# Reshaping a nanobody against a bacterial pyridoxamine 5'-phosphate oxidase domain protein

The surface this nanobody covers is a patch of beta strands bordered by loops and a helix. It offers hydrophobic side chains, exposed backbone, and a mixture of acidic and basic groups. It belongs to our target, a bacterial pyridoxamine 5'-phosphate oxidase N-terminal domain-containing protein.

Target sequence: MTDESWRGKVGALDDEAIEAFLEEPQIARLACLDLEGWPYAVPMWHEWREGAFWLVARQKSAWARFLQNDERCALTIDESGAQRKVTGQFRAVIVEEPNVGGAWVPVAERMSVRYLGENGVKYLEPTLDKPRWLIRLDPVKMQTWQGNDWAGRYK

Starting nanobody: EVQLVESGGGLVRAGGSLRLSCAASLRTSDFNRAALGWFRQDPGKEREFVAAIVGREGLTSYPDSVKGRFTISKDNARNAVYLQMNNLKPEDTAVYYCAVSRQALNRAERVDYWGQGTQVTVSS

Here is the predicted structure of the unmutated complex.
């Protein structure tokens, strides 16, 4: 029997599946515009919360300055296993310019645990005196996709 | 147009407390996402950042001069933000302004809308 079911089937994730996927510690890829208008791409940690992506940047991060200059960006998150993907276009909001001890701290603490496990706060704590941006990405358009049937299943 | 109406100012003795309120004429969805806060100003000086609260979660930020004494909070259902000021000192005497911004609220030049201000006077 010749069967194309292993190729997978693209379908939108429902709201619960989106929330579940975005809670996993997958690396996000941000695309933004540098000061000359060239695309600039960078991997990062994220937090999906309150219908937006929250990002924490070191004071000297180029991409934070790029987003301050031009709020338009894209972000994609994928995984190698079940082939879940989220991609979208966003407008960046600079929630806080670089500061110490501000609103970014709880976000950074949650992300450190999510990406590094229970020891994550241990690695964050010595750096809390270094100023950071808090940035929120507000969705303009998001697309979701899962193609889990194309994986090589043997019959 | 966004309007911000402060209340709760007045005269209080050093060591006392006051609670400032600010009613915002924002749609509830905009209020939930906005950065809201308080600044204060002595005559002839620039406005000084006092407190900010951001998002539905209510992430907060304070300068060292008020940290531990002042607490900002919000009521998303009433589109209101509050500043609880405890252990007041004479140097806290100022006009207090409610502020809302789409962007970084820890800088006065980034504020989109200001209230008209409410006087707080702390007597020794």
């Amino acid at each position: 029997m010749t069967d194309e079911s292993w190729r997978g089937k693209v379908g939108a994730l429902d709201d619960e599946a989106i929330e579940a996927f975005l809670e996993e510690p997958q690396i996000a890829r941000l695309a933004c515009l540098d000061l000359e208008g060239w695309p600039y791409a960078v991997p990062m940690w994220h937090e999906w919360r309150e219908g937006a992506f929250w990002l924490v940047a070191r004071q000297k991060s180029a991409w934070a300055r790029f987003l301050q200059n031009d709020e338009r960006c894209a972000l994609t998150i994928d995984e190698s296993g079940a082939q879940r993907k989220v991609t979208g276009q966003f407008r960046a909001v600079i929630v806080e310019e670089p500061n110490v001890g501000g609103a970014w701290v709880p976000v950074a603490e949650r992300m450190s645990v999510r990406y590094l496990g229970e020891n994550g706060v241990k690695y964050l704590e010595p750096t809390l005196d270094k100023p950071r941006w808090l940035i929120r990405l507000d969705p303009v358009k998001m697309q979701t996709w899962q193609g889990n049937d194309w994986a090589g299943r043997y019959k | 147009e966004v309007q911000l109406v402060e209340s709760g100012g007045g005269l209080v003795r050093a060591g006392g407390s006051l609670r400032l309120s600010c009613a915002a004429s924002l749609r509830t969805s905009d209020f939930n996402r906005a950065a809201l806060g308080w600044f204060r100003q002595d005559p002839g000086k620039e406005r000084e950042f006092v407190a900010a609260i951001v998002g539905r979660e209510g992430l907060t930020s304070y300068p060292d001069s008020v940290k531990g004494r002042f607490t900002i909070s919000k009521d998303n259902a009433r589109n209101a933000v509050y500043l609880q000021m405890n252990n007041l000192k004479p140097e806290d005497t100022a006009v207090y302004y409610c502020a809302v911004s789409r962007q970084a609220l820890n800088r006065a030049e980034r504020v989109d809308y200001w209230g008209q201000g409410t006087q707080v006077t702390v007597s020794s």

Numbering runs sequentially along each chain and follows no antibody scheme. Every structure here is predicted, and every verdict on binding is computed from those structures rather than measured.

At the start, CDR1 places R33 by target R136 and D138. CDR2 stretches from target R49 and E50 across to the helix, while CDR3 lies along target I94 to E97. We compare each mutant with the incumbent, the best design so far.

## R56K and L105V

How should we rate R56K with L105V? Highly beneficial, the prediction says. In CDR2, lysine keeps the backbone hydrogen bond to target E50 but gives up arginine's packing there. In CDR3, leucine only grazes target V95, whereas valine forms a backbone-to-backbone hydrogen bond with it, and binder N106 now rests against target E96. Valine's preference for extended backbone may help, though the two mutations are not tested apart. Both carry forward in the new incumbent.

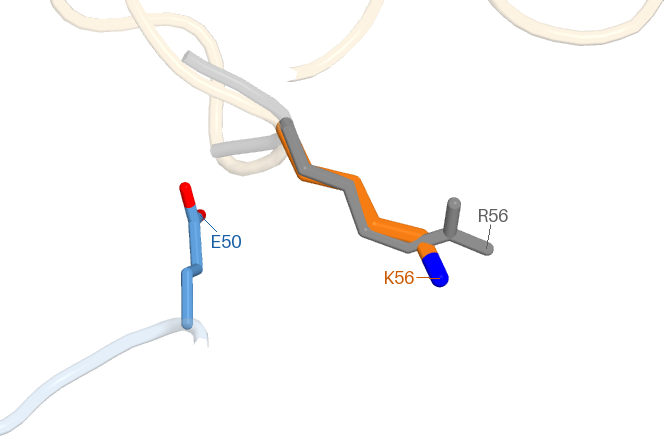
R56K beside target E50, with the old side chain gray, the new one orange and the target in blue. Here and below, any dashes link polar atoms that lie close in one sampled model; the description keeps to bonds found in a majority of the models.

## R33T, G55R and L59A

Is the combination of R33T, G55R and L59A beneficial, detrimental or neutral? Strongly detrimental, by prediction, so the incumbent stays. No reliable complex emerges, leaving only the old contacts to reason from. Threonine cannot reproduce R33's salt bridge to target D138, and alanine has less to press against target A103 and P106 than L59 does. Arginine also adds bulk where G55 just brushes target E50. Any of these could be responsible.

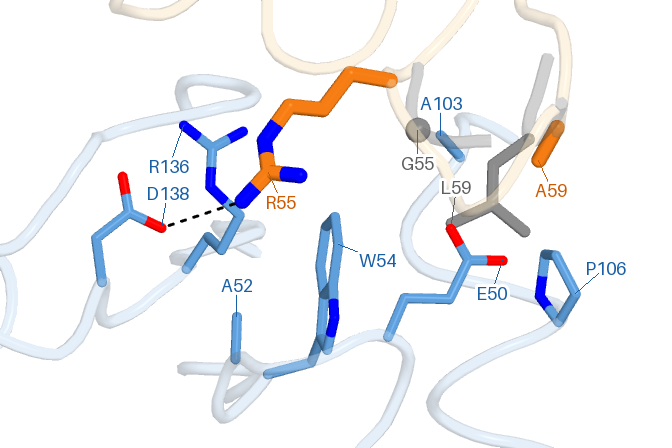
L59A and G55R among target E50, W54, A103 and P106.

## G55F and A104S

Is the G55F, A104S mutant a poorer binder than the incumbent? Yes, it is predicted to be far poorer, with no dependable placement on the target. Binder A104, in CDR3, bonds to the backbone of target I94 and leans on target E97, both of which serine could in principle do. A phenyl ring replacing glycine in CDR2 looks more disruptive, but that is an inference.

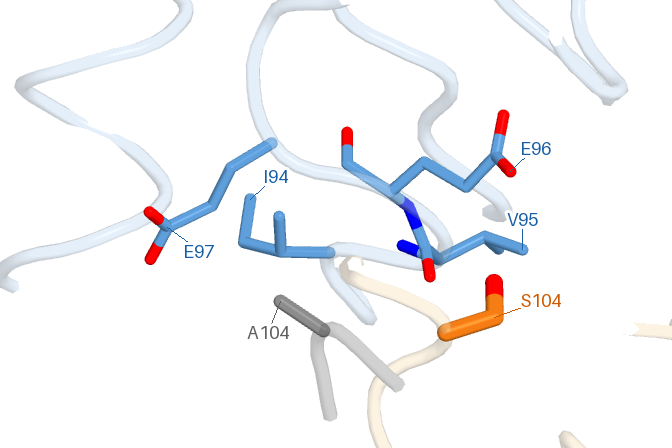
A104S, overlaid on the earlier pose, beside target I94 to E97.

## R33N and L59G

Does the R33N, L59G mutant gain or lose affinity? It loses a great deal of predicted affinity, and its position becomes uncertain. Asparagine lacks the charge that pairs with target D138, and glycine removes the side chain covering target A103 and P106. With both changed together, we cannot apportion the damage.

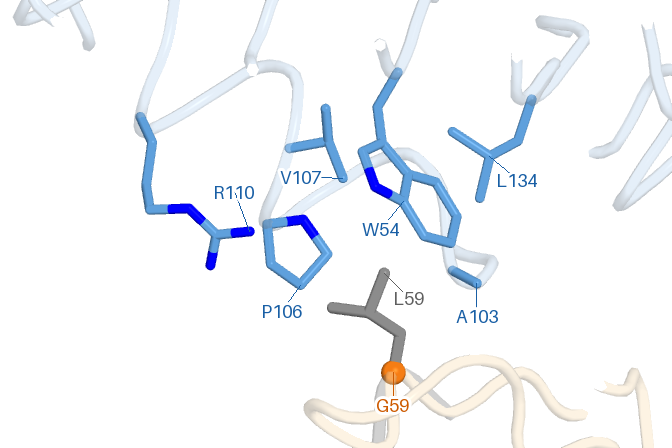
L59G, overlaid on the earlier pose, near target W54, A103, P106 and V107.

## L59R and T60F

How do L59R and T60F rate as a change to binding? Very harmful, according to the computation, which finds no convincing complex. Arginine puts a charge where leucine meets the nonpolar target A103 and P106. Binder T60 bonds backbone to backbone with target A103, and although phenylalanine has the same backbone atoms, its ring might shift them out of register.

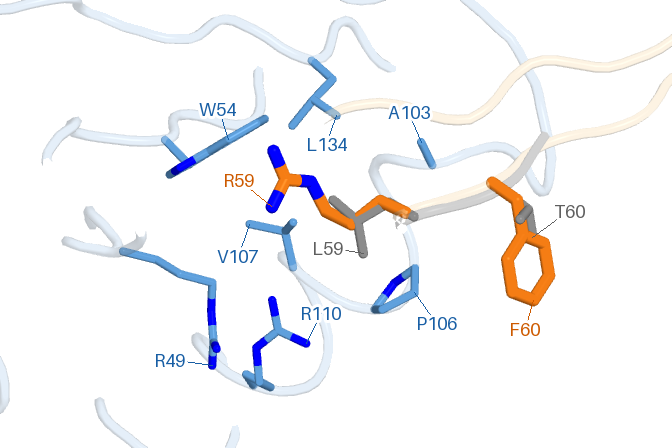
L59R and T60F, overlaid on the earlier pose, near target A103, P106 and R110.

## G55W and E57I

Which word fits G55W with E57I: beneficial, detrimental or neutral? Detrimental, with a large predicted loss and no trustworthy bound structure. Binder E57, in CDR2, forms salt bridges with target R49 and R110, which isoleucine cannot make. Tryptophan, meanwhile, puts the largest side chain where there was none. Lost charge pairing and a crowded loop are both plausible causes.

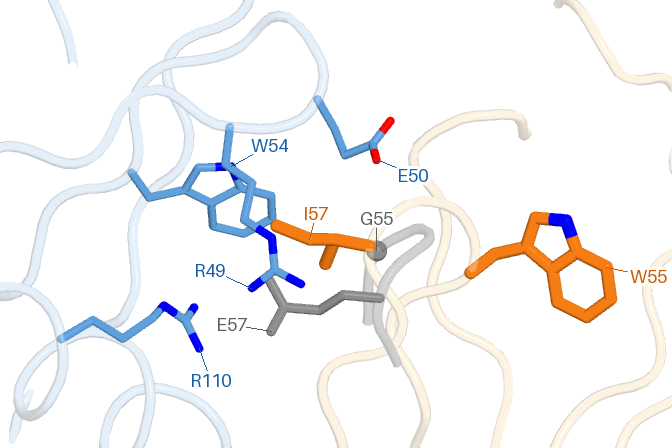
E57I and G55W with target R49, E50, W54 and R110.

## L59I, Q103N and A104M

Do L59I, Q103N and A104M make a poorer binder? Yes, a far poorer one in the model, which cannot place it reliably. Isoleucine branches closer to the backbone than leucine, changing the shape offered to target A103 and P106. Asparagine may fall short of Q103's hydrogen bond to the backbone of target I94, and methionine adds bulk by target E97. Even fairly conservative mutations can be costly together.

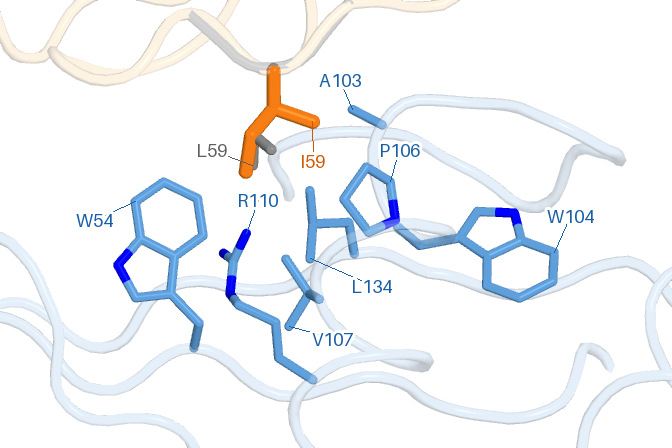
L59I, overlaid on the earlier pose, near target W54, A103, P106 and V107.

## G55E, E57K and R110F

Is affinity gained or lost with G55E, E57K and R110F? Predicted affinity falls sharply, and no clear binding arrangement remains. All three look electrostatically unfavorable. Glutamate arrives near the acidic target E50, lysine would face target R49 and R110, and the binder's own R110, in CDR3, surrenders its salt bridge to target E97.

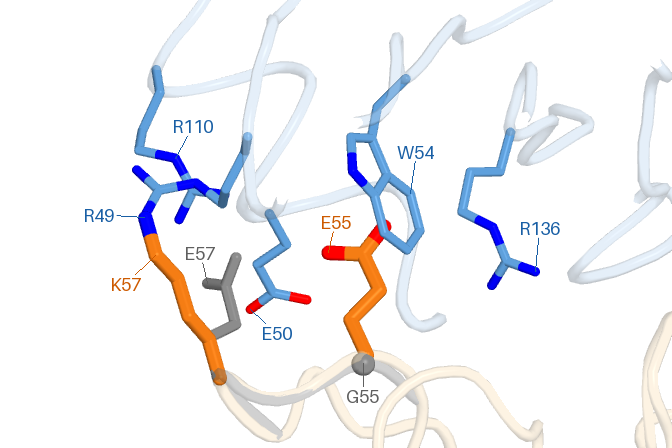
E57K and G55E, overlaid on the earlier pose, near target R49, E50 and R110.

## E57D and N106S

What rating do E57D and N106S earn? Very harmful to modelled binding, with the complex left unresolved. Aspartate keeps E57's charge but is one carbon shorter, so it may not reach both target R49 and R110. Serine likewise shortens binder N106, which rests on target E96 and bonds to the backbone of target E97. Lost reach at either site could explain the result.

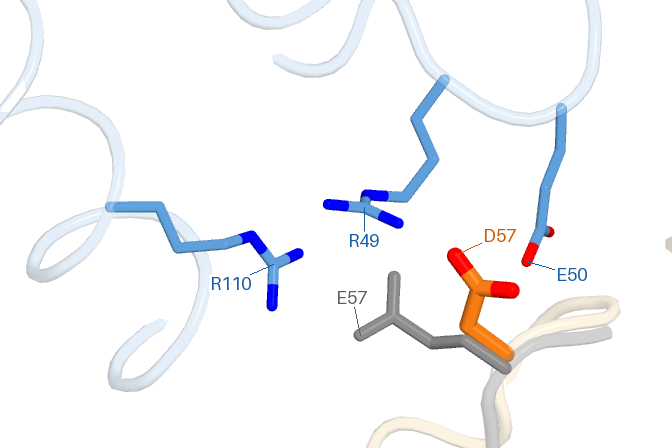
E57D, overlaid on the earlier pose, with target R49, E50 and R110.

## A35I and E109S

Should we call A35I with E109S beneficial, detrimental or neutral? Beneficial, by prediction. A35 in CDR1 makes no lasting contact, but isoleucine reaches the hydrophobic target V95. Binder L59 also extends its packing to target W54 and V107, while binder N106 lets go of target E96 and E97. Position 109 in CDR3 has no steady contact before or after, so fuller hydrophobic packing is the natural reading, although A35I is not tested alone. Both mutations join the incumbent.

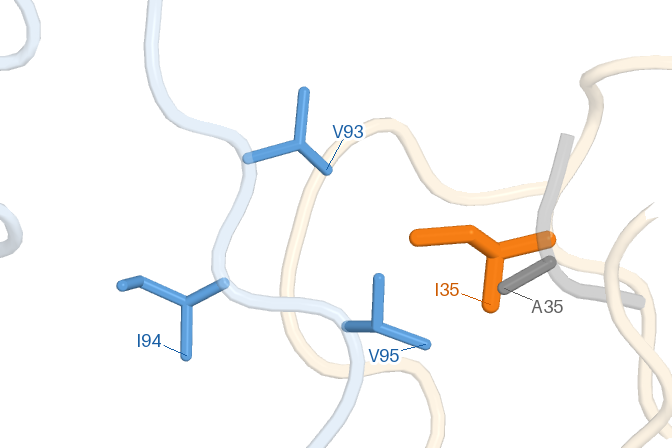
A35I beside target V93, I94 and V95.

## G55P and R107H

Does G55P with R107H bind more poorly than this new incumbent? Yes, it is expected to bind far more poorly, and its placement is unreliable. Binder R107, in CDR3, lies against target E97 and forms a salt bridge with it, which a shorter, mostly neutral histidine is ill equipped to do. Proline also restricts the CDR2 backbone near target E50, where glycine allows the most freedom.

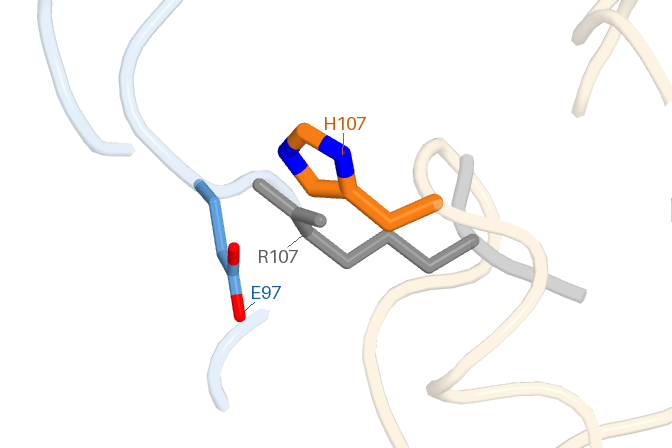
R107H beside target E97.

## E57H and V105I

Do E57H and V105I raise affinity or lower it? They lower predicted affinity. Histidine keeps the backbone hydrogen bond to target E50 and adds a further bond to it, but the salt bridges to target R49 and R110 disappear. Binder L59 slips off target A103 and P106, and binder K56 loses packing against target E50.

New contacts, from binder V54 to target W54 and from binder N106 to the backbone of target E97, evidently do not compensate. Position 105 only skims target V95 with either side chain in this comparison, so suspicion falls mainly on E57H.

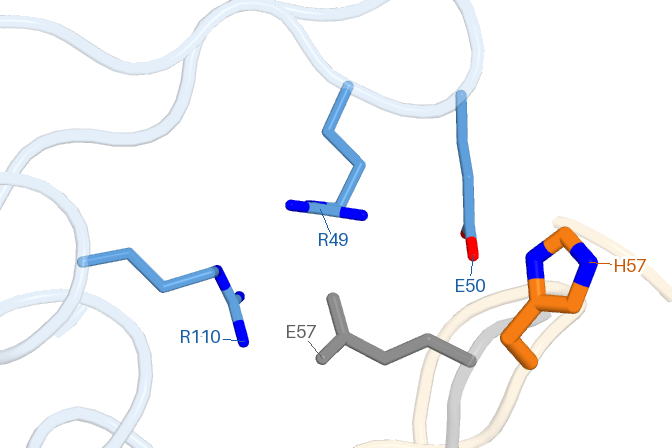
E57H with target R49, E50 and R110.

## R33S and A104M

How would you rate R33S with A104M? Harmful, the model suggests. Serine keeps the backbone hydrogen bond to target R136 and removes a like charge beside it, but forfeits the salt bridge to target D138 and bonds to the backbone of target E50 and G51. Methionine retains alanine's contacts and adds packing against target I94. Yet binder Q103 loses its bond to that residue, and binder S61 parts from target G102. A local gain in contact need not improve the whole interface.

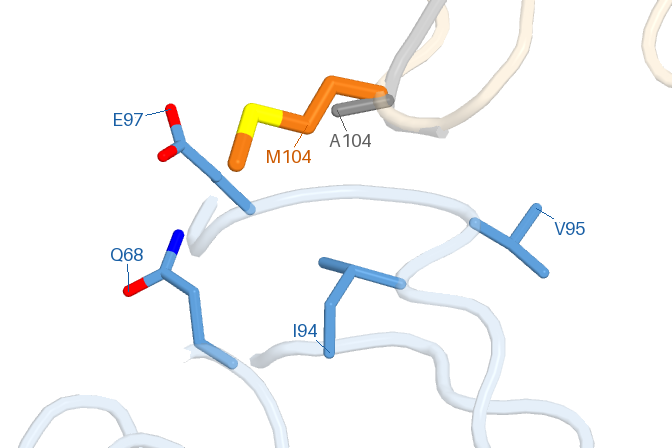
A104M among target Q68, I94, V95 and E97.

## L59K and S61D

Are L59K and S61D together beneficial, detrimental or neutral? Severely detrimental in the prediction, which yields no credible complex. Lysine brings charge into the hydrophobic patch that L59 covers, made of target W54, A103, P106 and V107. Binder S61 hydrogen-bonds to target E96, which aspartate would probably repel.

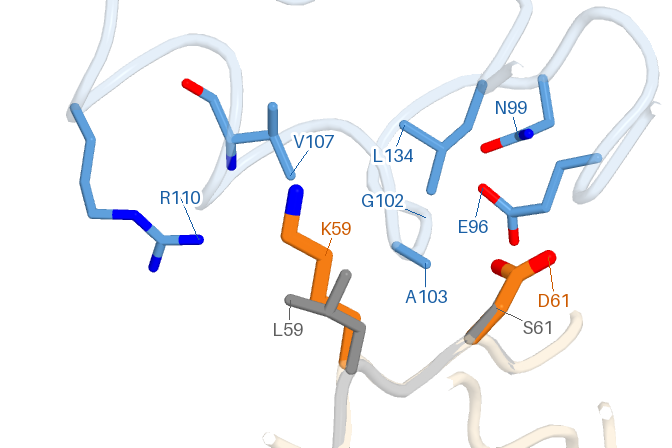
L59K and S61D, overlaid on the earlier pose, near target E96, G102, A103 and V107.

## S61G and A104N

Is the S61G, A104N mutant weaker than the incumbent? Yes, its computed binding is much weaker, with no well-defined bound position. Glycine removes the side chain that bonds to target E96 and sits against target G102. Asparagine adds a larger polar group by target E97, possibly disturbing the backbone pairing with target I94. Their effects cannot be separated here.

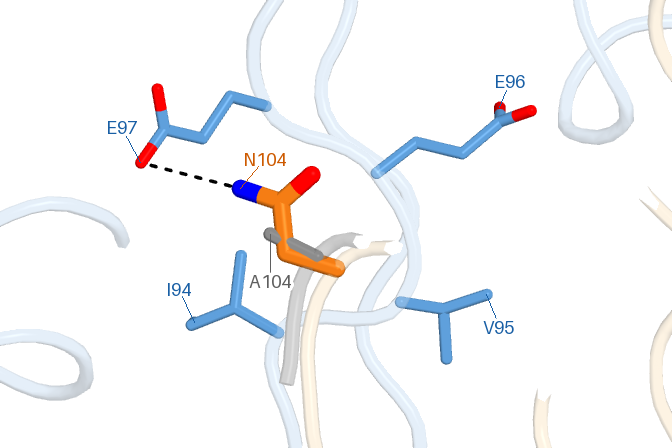
A104N beside target I94 to E97.

## Q103G, A104S and A108P

Does the Q103G, A104S, A108P mutant gain or lose affinity? It gains predicted affinity. Glycine gives up Q103's packing against target V93 and I94 and its hydrogen bond to the latter. Serine, however, pairs its backbone with both target I94 and V95 and adds a hydrogen bond to target E97. Binder V54 also settles against target W54. Position 108 makes no lasting contact either way.

Perhaps glycine lets CDR3 fit the strand more closely while proline stiffens the loop. All three carry forward, with the credit undivided. A104S also appears in the earlier loss with G55F, which now points more toward the phenylalanine.

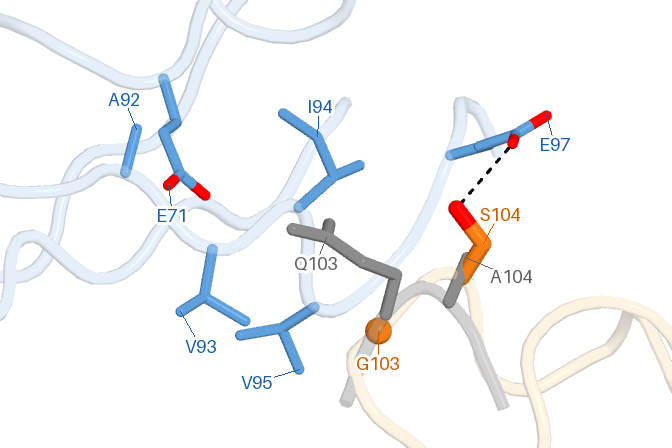
A104S and Q103G along target V93, I94, V95 and E97.

## V54R and R107M

How does V54R with R107M rate? Very harmful to predicted binding, and the nanobody cannot be placed with any certainty. Arginine puts a long, charged side chain where binder V54 nestles against target W54 and V95. Methionine removes the charge that R107 pairs with target E97. Either mismatch might suffice, and the incumbent stands.

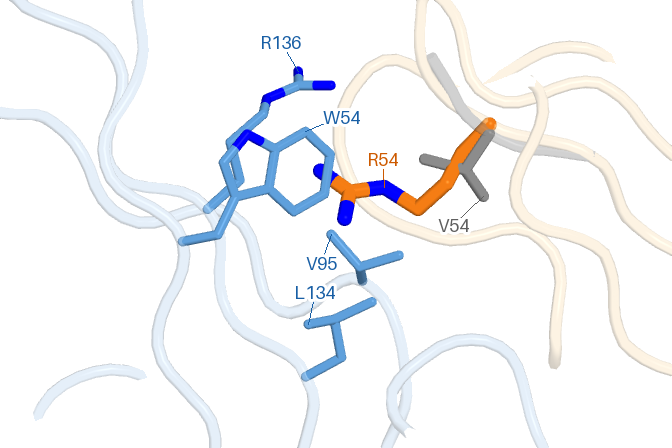
V54R, overlaid on the earlier pose, near target W54, V95, L134 and R136.

## What does this target want from a binder?

The best design carries A35I, R56K, Q103G, A104S, L105V, A108P and E109S, and is predicted to bind far better than the starting nanobody. Its interface is modelled with confidence.

Final sequence: EVQLVESGGGLVRAGGSLRLSCAASLRTSDFNRAILGWFRQDPGKEREFVAAIVGKEGLTSYPDSVKGRFTISKDNARNAVYLQMNNLKPEDTAVYYCAVSRGSVNRPSRVDYWGQGTQVTVSS

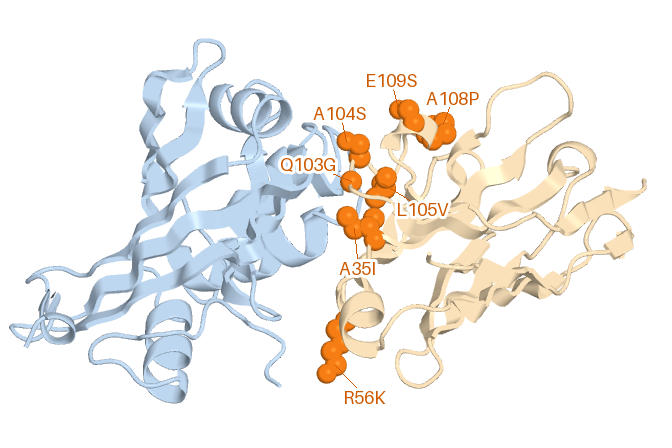
The whole final complex, with the target pale blue, the binder pale orange and the side chains that differ from the start as orange spheres.

Because every mutant combines mutations, the preferences at single positions are inferences. The predictions favor aliphatic side chains over the hydrophobic patch: binder I35 on target V95, binder V54 on target W54 and V95, and binder L59 on target W54, A103, P106 and V107. They also favor backbone pairing, with binder T60 meeting target A103, and with the small, polar S104 and branched V105 of CDR3 running along target I94 and V95.

Around that patch, they favor complementary groups with enough reach. Binder E57 bridges target R49 and R110, binder R107 pairs with target E97, and binder S61 offers a hydroxyl to target E96. Binder R33 also seems worth keeping, although the final model shows its backbone bond to target R136 without the earlier salt bridge to target D138.

The predictions argue against putting charge on the hydrophobic patch or removing it from the salt bridges. CDR2 calls for particular care: it accepts lysine at position 56, but every mutant that replaces binder G55, E57 or L59 fares worse, even when the replacement is as close as aspartate for glutamate or isoleucine for leucine.